# Side-chain changes in a nanobody modelled against a DUF433 protein

The target was a DUF433 domain-containing protein from Flavobacteriaceae: MKIKRRIQVHPTDIQNITGFSLRHSQRILKRLKEMKGKSKNQIITTQELADYLGIDLEIVQDYIDY

The starting binder was a nanobody (VHH): AVQLQASGGGFVQPGGSLRLSCAASGFTSSIKSVGWFRQAPGKEREFVSAISLQMSITYYADSVKGRFTISRDNSKNTVYLQMNSLRAEDTATYYCAASLENLSKDESKYNYWGQGTQVTVSS

The predicted pose of the binder on its target:
């Protein structure tokens, strides 16, 4: 049985991909939720982050192990 | 249309360094990412490195991590590949390519290709 890849983005994922500080990465996540009209309970997906950063989903997933 | 000019190849001893350049001209405002690929004789072309122009996000093949650095010059429409600690297995023709889409490892996503520049690493 294969382990599912994680879809939810955390600030540390942004930090690992971009090299930005954790605080800057937290602000990016908050801004992305605002741009997408999301409530506090809704997640940012790996696809949404990939589109925001200008990189393919596969590359985001390479940084995000489950 | 976009034209890409790759340059900076040459002959170098193992452990040496080279810097490749990829200069873009033409209608460059639509380019979202630039990548480097390489092909050794008798082998399939393989991904080396790419940079997303939006946020300068970089990505590297495992075989070159820690030795190669991709960068860009904001003022010159030029992307560079700094190659350090070169090994014989780095010998190949190196191609730069530009994509109108997100940064990808998949060569089929690259819309414009430069002429190759030869890198030869030999004693």
């Amino acid at each position: 049985m294969k382990i599912k890849r994680r879809i939810q983005v955390h600030p540390t994922d942004i930090q690992n991909i971009t090299g930005f500080s954790l605080r800057h990465s937290q602000r990016i996540l908050k801004r992305l939720k605002e741009m997408k009209g999301k409530s506090k309970n809704q997640i940012i997906t790996t696809q949404e982050l990939a589109d925001y950063l200008g990189i393919d989903l596969e590359i985001v997933q390479d940084y995000i192990d489950y | 249309a976009v034209q890409l000019q790759a340059s900076g190849g040459g002959f170098v001893q193992p452990g040496g360094s080279l810097r490749l350049s990829c200069a873009a001209s033409g209608f460059t405002s639509s380019i979202k990412s630039v990548g480097w690929f390489r092909q050794a004789p008798g082998k399939e072309r393989e991904f080396v490195s790419a940079i997303s122009l939006q946020m300068s996000i970089t990505y590297y093949a495992d075989s070159v991590k820690g030795r190669f650095t991709i960068s860009r010059d904001n003022s010159k429409n030029t992307v560079y590949l700094q190659m350090n600690s070169l090994r014989a297995e780095d010998t190949a023709t190196y191609y730069c390519a530009a994509s109108l889409e997100n940064l990808s490892k998949d060569e089929s996503k690259y819309n414009y290709w430069g002429q190759g520049t030869q890198v030869t690493v030999s004693s």

Residues are numbered sequentially along each chain, without an antibody numbering scheme. All structures and effects on binding described here were computed, and none was measured in an experiment.

The site combined nonpolar and acidic surfaces. Target helices supplied I17, T18, Y52, L53, E58, I59, D62 and Y63, while loops supplied F20 and the short stretch G54, I55 and D56. In the starting model, the binder's CDR2 laid M55, I57 and Y59 against mostly nonpolar side chains. Its CDR3, from N102 to K105, ran along the target's G54 to D56 loop and reached the helix beyond. Each variant was made from the best design so far, called the current lead, and compared with it.

## 1. K105R

Changing binder K105 to arginine left the ranking about the same. The lysine, in CDR3, lay against target E58 and formed salt bridges with E58 and D62. Arginine, also long and positively charged, reproduced these contacts with no evident advantage, and lysine was retained.

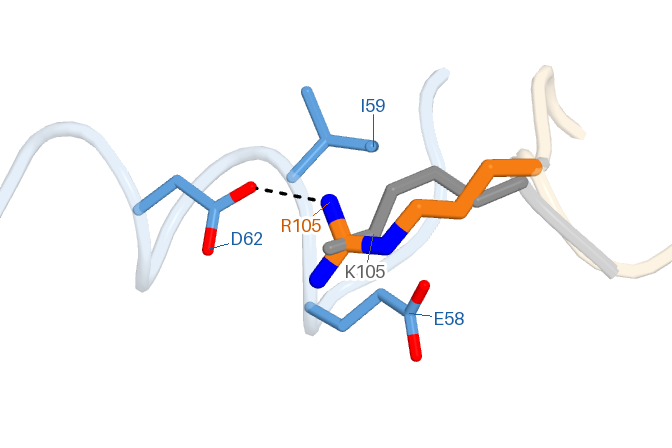
K105R near target E58, I59 and D62, with the old side chain in gray, the new one in orange and target residues in blue. The close-ups each come from a single predicted structure, whose polar contacts are dashed; some don't hold up in repeat predictions, and the text doesn't count them.

## 2. Q54L

The CDR2 change Q54L brought neither a predicted gain nor a loss and was set aside. Glutamine had made a hydrogen bond to the backbone of target Y52, whereas leucine found no lasting contact. The bond probably contributed little, as often happens when water can serve as an alternative partner.

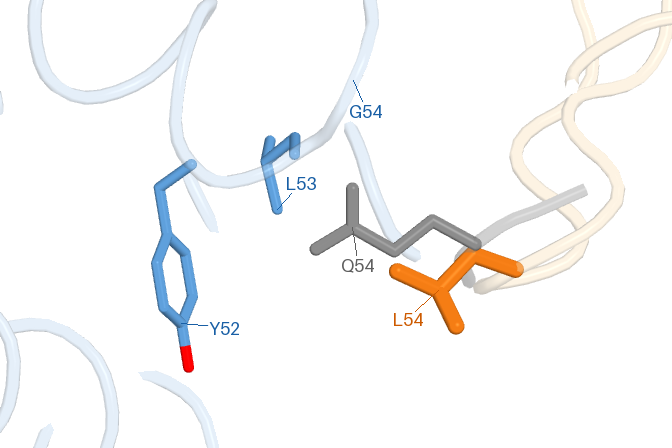
Q54L beside target Y52, L53 and G54.

## 3. L103I

The L103I variant ranked lower than the current lead. In CDR3, L103 had formed main-chain hydrogen bonds with the backbone of target G54 and D56 while its side chain rested on target I55 and I59. The isoleucine variant could not be placed reliably. Branching next to the backbone may have disturbed this close pairing, even though size and nonpolar character were preserved.

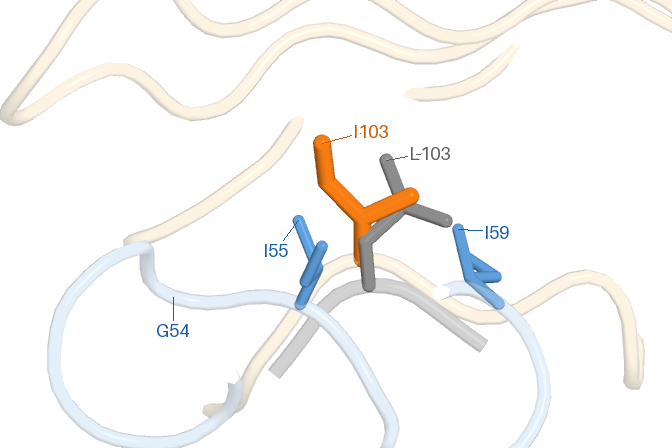
L103I with target G54, I55 and I59.

## 4. L103P

Proline at the same binder position caused a large predicted loss. No dependable binding geometry emerged, so the explanation rests on general chemistry. Proline lacks a backbone amide hydrogen and restricts the chain's shape, both likely handicaps where leucine had paired its main chain with target G54 and D56.

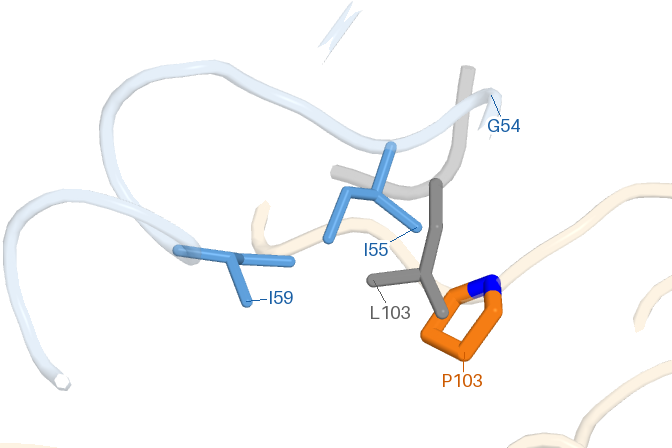
L103P alongside target G54, I55 and I59.

## 5. S104G

With S104G in CDR3, the variant ranked about level with the current lead and was not adopted. Serine's hydrogen bond to target D56 disappeared, and glycine only grazed that residue. This bond therefore appeared dispensable.

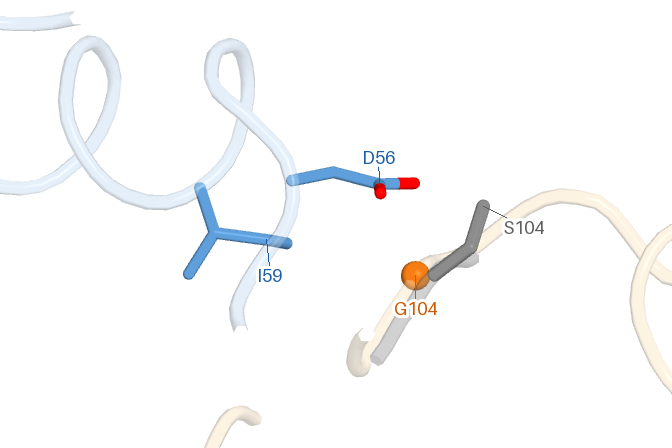
S104G near target D56 and I59.

## 6. Y59L

Replacing binder Y59 with leucine gave a predicted loss. This CDR2 tyrosine had leaned on target I59 and Y63 and formed a hydrogen bond with target D62. The leucine variant's placement was uncertain, but a shorter side chain without a ring or hydroxyl would plausibly struggle to fill both roles.

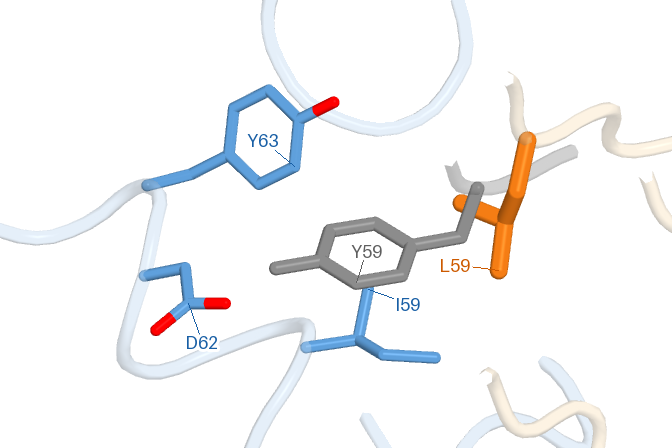
Y59L with target I59, D62 and Y63.

## 7. Y59K

The Y59K variant also ranked lower. Lysine kept the contact with target I59 and formed salt bridges with target E58 and D62, but lost target Y63, and the binder shifted. Binder M55 gained contact with target T18, and new hydrogen bonds joined binder N102 to target G54 and binder K105 to target D56. Meanwhile, binder N102 lost its packing against target G54 and I55, as did binder L103 against I55. The added polar contacts apparently did not repay the lost packing.

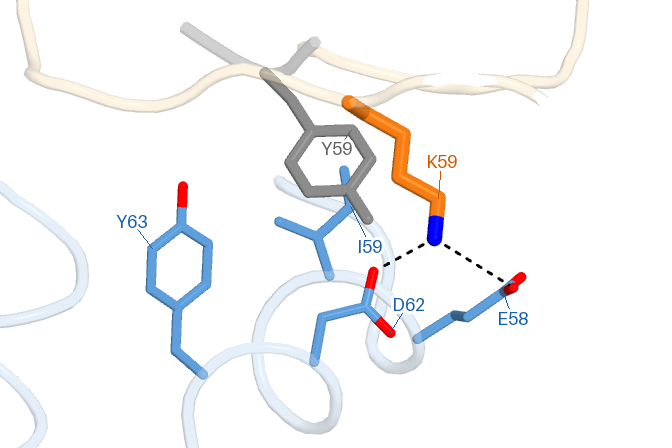
Y59K among target E58, I59, D62 and Y63.

## 8. K105N

Changing binder K105 to asparagine made no appreciable difference to the ranking, and the current lead stood. The salt bridges to target E58 and D62 vanished, leaving only a glancing contact with target I59. Their attraction may have been largely offset by the cost of drawing charged groups out of water.

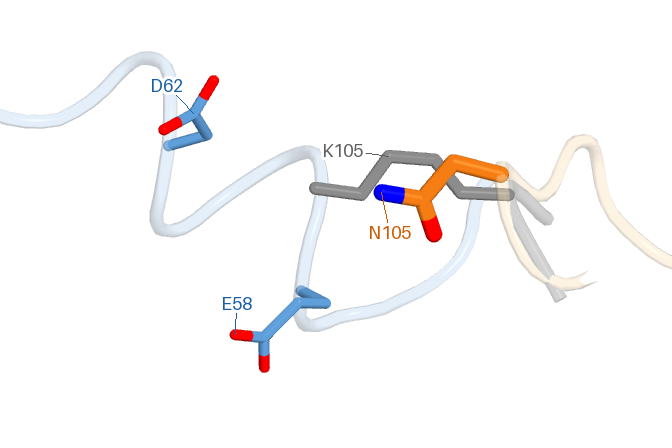
K105N beside target E58 and D62.

## 9. Q54K

The Q54K change was essentially neutral and was not carried forward. Lysine preserved glutamine's hydrogen bond to the backbone of target Y52. Since leucine had ranked similarly without that bond, binder position 54 seemed to place few demands on its side chain.

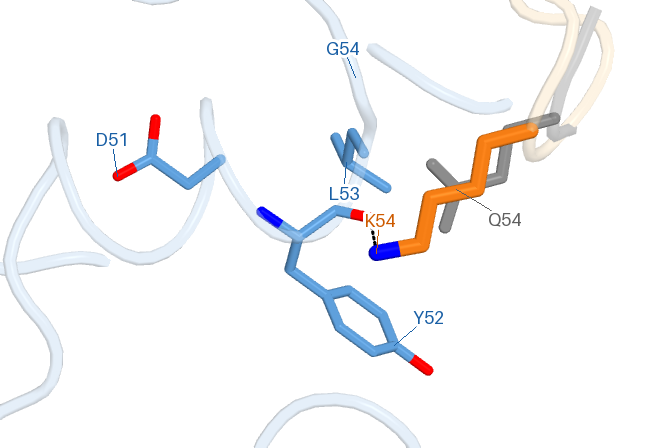
Q54K near target D51, Y52, L53 and G54.

## 10. L103D

Aspartate in place of binder L103 produced a large predicted loss. The model gave no trustworthy arrangement for the complex. In the earlier geometry, the change would remove leucine's nonpolar contact with target I55 and I59 and bring a negative charge near target D56, a combination likely to be costly.

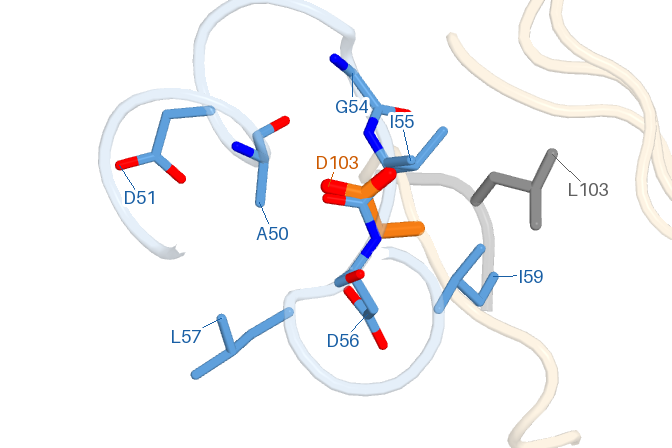
L103D laid onto the earlier design's pose, with nearby target residues including G54, I55, D56 and I59.

## 11. K32N

The CDR1 change K32N gave a predicted gain, and this variant became the current lead. Neither lysine nor asparagine touched the target consistently, so direct contacts did not explain the result. An indirect effect on the shape of the binding loops was one possibility. All subsequent variants carried N32.

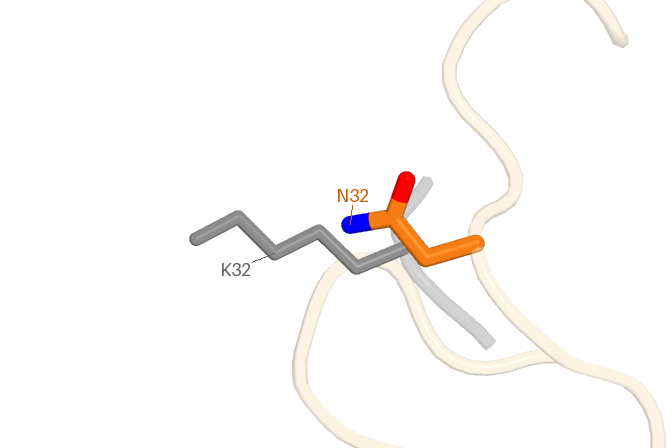
K32N in the binder, with no target residue close enough to be drawn.

## 12. I57Y

The I57Y variant ranked far lower. In the current lead, this CDR2 isoleucine nestled among target I17, T18, L53 and I55, bridging two separate stretches of the target chain. With tyrosine, the binder had no reliable placement. The larger ring and its polar hydroxyl probably fitted poorly into this mostly nonpolar space.

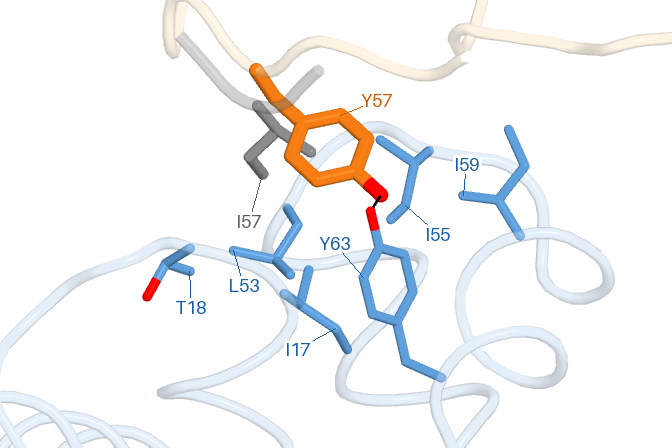
I57Y amid target I17, T18, L53, I55, I59 and Y63.

## 13. S104N

A predicted loss followed the change of binder S104 to asparagine. The new side chain lay against target D56 without making serine's hydrogen bond. Glycine had given up that bond without penalty, although in the previous lead, so the extra bulk or an unsatisfied amide was the likelier cause.

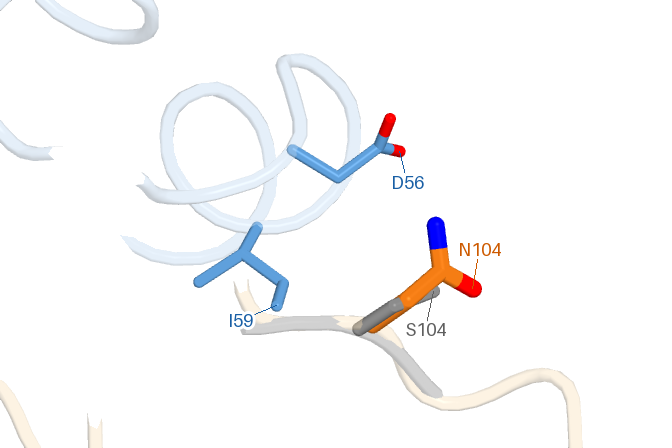
S104N beside target D56 and I59.

## 14. N102L

Leucine at binder position 102 ranked far below the current lead. The CDR3 asparagine had fitted against target G54, I55 and D56 and formed a hydrogen bond to the backbone of I55. The variant's binding geometry remained unresolved. Exposed backbone in the target loop probably suited a compact polar amide better than a branched hydrocarbon.

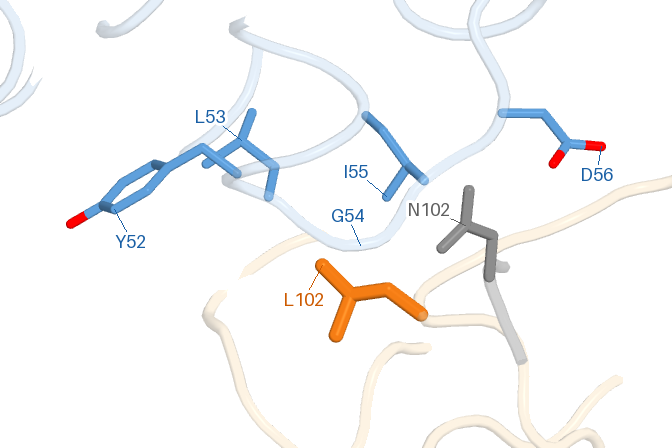
N102L laid onto the earlier design's pose, with target Y52, L53, G54, I55 and D56.

## 15. K105R

Made again in the binder carrying N32, K105R was once more neutral, and lysine stayed. Arginine maintained the packing against target E58 and the salt bridges with E58 and D62. Together with the asparagine result, this suggested a tolerant position.

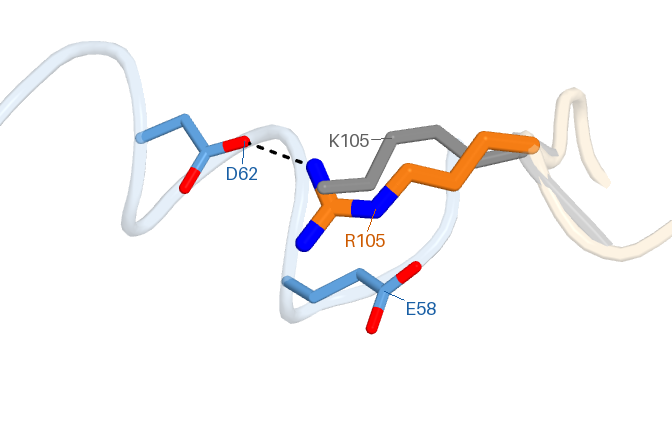
K105R with target E58 and D62.

## 16. T58I

The CDR2 variant T58I ranked about the same as the current lead and did not replace it. Both residues formed a hydrogen bond to target Y63 through their own backbone, which may explain why the side chain mattered little. An added contact between binder K105 and target I59 brought no evident benefit.

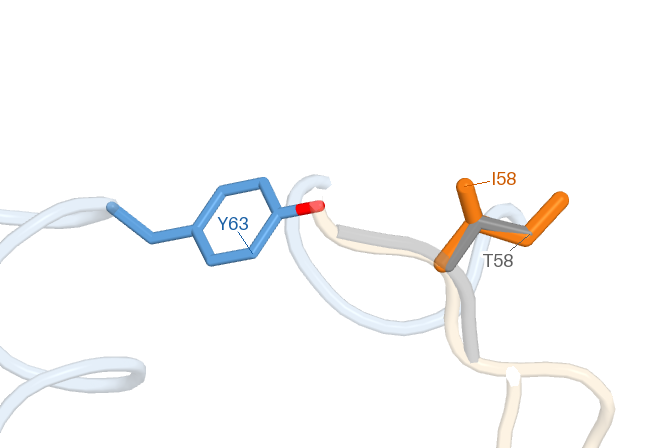
T58I next to target Y63.

## 17. I57V

Shortening binder I57 to valine led to a predicted loss. Valine still touched target L53 and I55 but no longer reached I17 and T18. Binder S52 gained a hydrogen bond to the backbone of target L53 and contact with target G54, apparently too little to compensate. With both valine and tyrosine ranking lower, the space seemed closely matched to isoleucine.

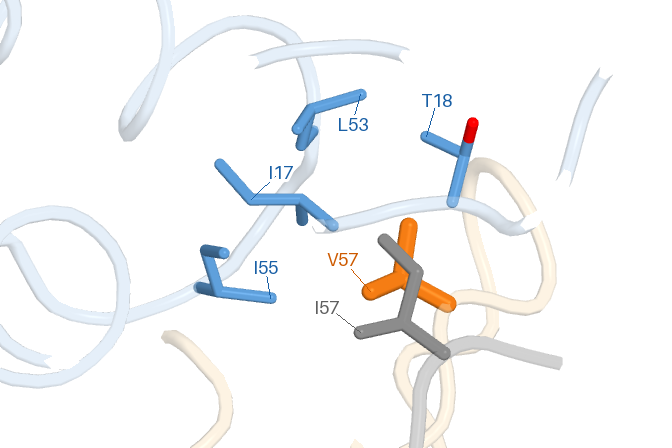
I57V among target I17, T18, L53 and I55.

## 18. M55Y

The CDR2 variant M55Y ranked higher and became the current lead. Tyrosine lay against target F20 and L53, as methionine had, while binder N102 lost its hydrogen bond to the backbone of target I55. The contacts alone did not account for the gain, but a broad, rigid ring may have covered this nonpolar surface better than a flexible chain.

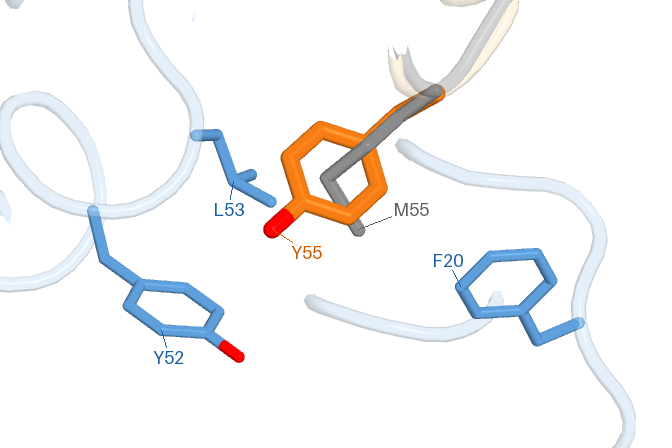
M55Y beside target F20, Y52 and L53.

## 19. S56P

Adding S56P to the binder carrying N32 and Y55 yielded a predicted gain, and the change was kept. Serine had made no persistent contact, whereas proline settled against target T18 and F20. Its ring probably extended the nonpolar face of CDR2 and may also have steadied the loop in a suitable shape.

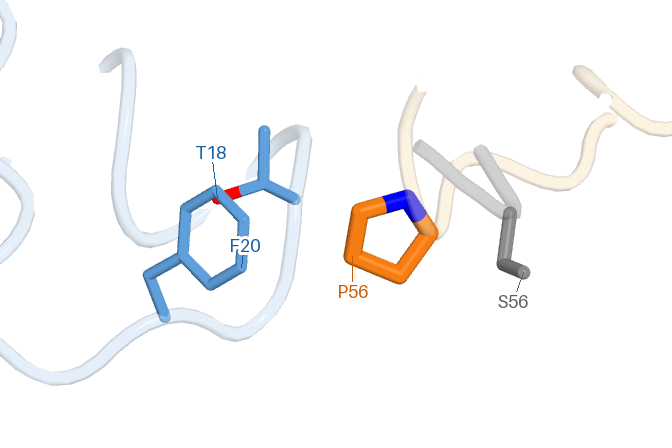
S56P with target T18 and F20.

## The final design and what the target favors

The best design overall carried K32N/M55Y/S56P and ranked far higher than the start: AVQLQASGGGFVQPGGSLRLSCAASGFTSSINSVGWFRQAPGKEREFVSAISLQYPITYYADSVKGRFTISRDNSKNTVYLQMNSLRAEDTATYYCAASLENLSKDESKYNYWGQGTQVTVSS

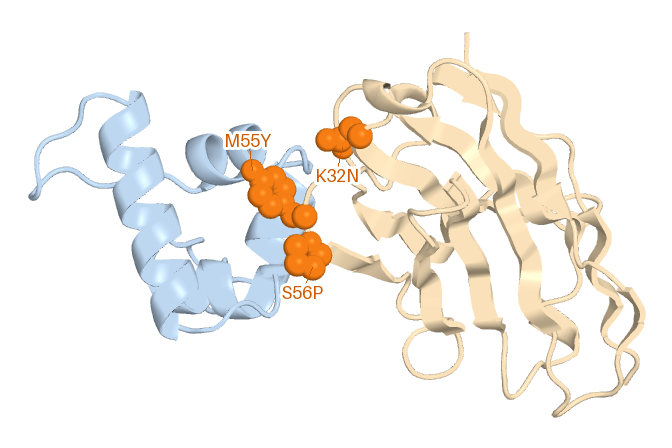
The final complex, with the target in pale blue, the binder in pale orange and side chains that differ from the start as orange spheres.

The final interface was modelled with confidence. In CDR2, the predictions favored a continuous, largely nonpolar surface: tyrosine at binder position 55 over target F20 and L53, proline at 56 against target T18 and F20, and isoleucine at 57 among target I17, T18, L53 and I55. At binder position 59 they favored tyrosine, which combined contact with target I59 and a hydrogen bond to target D62.

In CDR3, the predictions favored a close fit to the target's G54 to D56 loop. This meant asparagine at binder position 102, leucine with its backbone free to pair at 103, and a small residue at 104. Binder K105 formed salt bridges with target E58 and D62, and binder K109 with target D56, but the charge at 105 appeared optional and 109 was never varied. Binder positions 54 and 58 tolerated the changes tried, while asparagine was preferred to lysine at 32 without any steady contact.

The changes to avoid, by these predictions, were a smaller or much larger residue at binder position 57, loss of the tyrosine at 59, a hydrocarbon side chain at 102, proline, acid or branching near the backbone at 103, and added bulk at 104. Despite the site's acidic residues, well-fitted packing and backbone pairing appeared to count for more than additional salt bridges.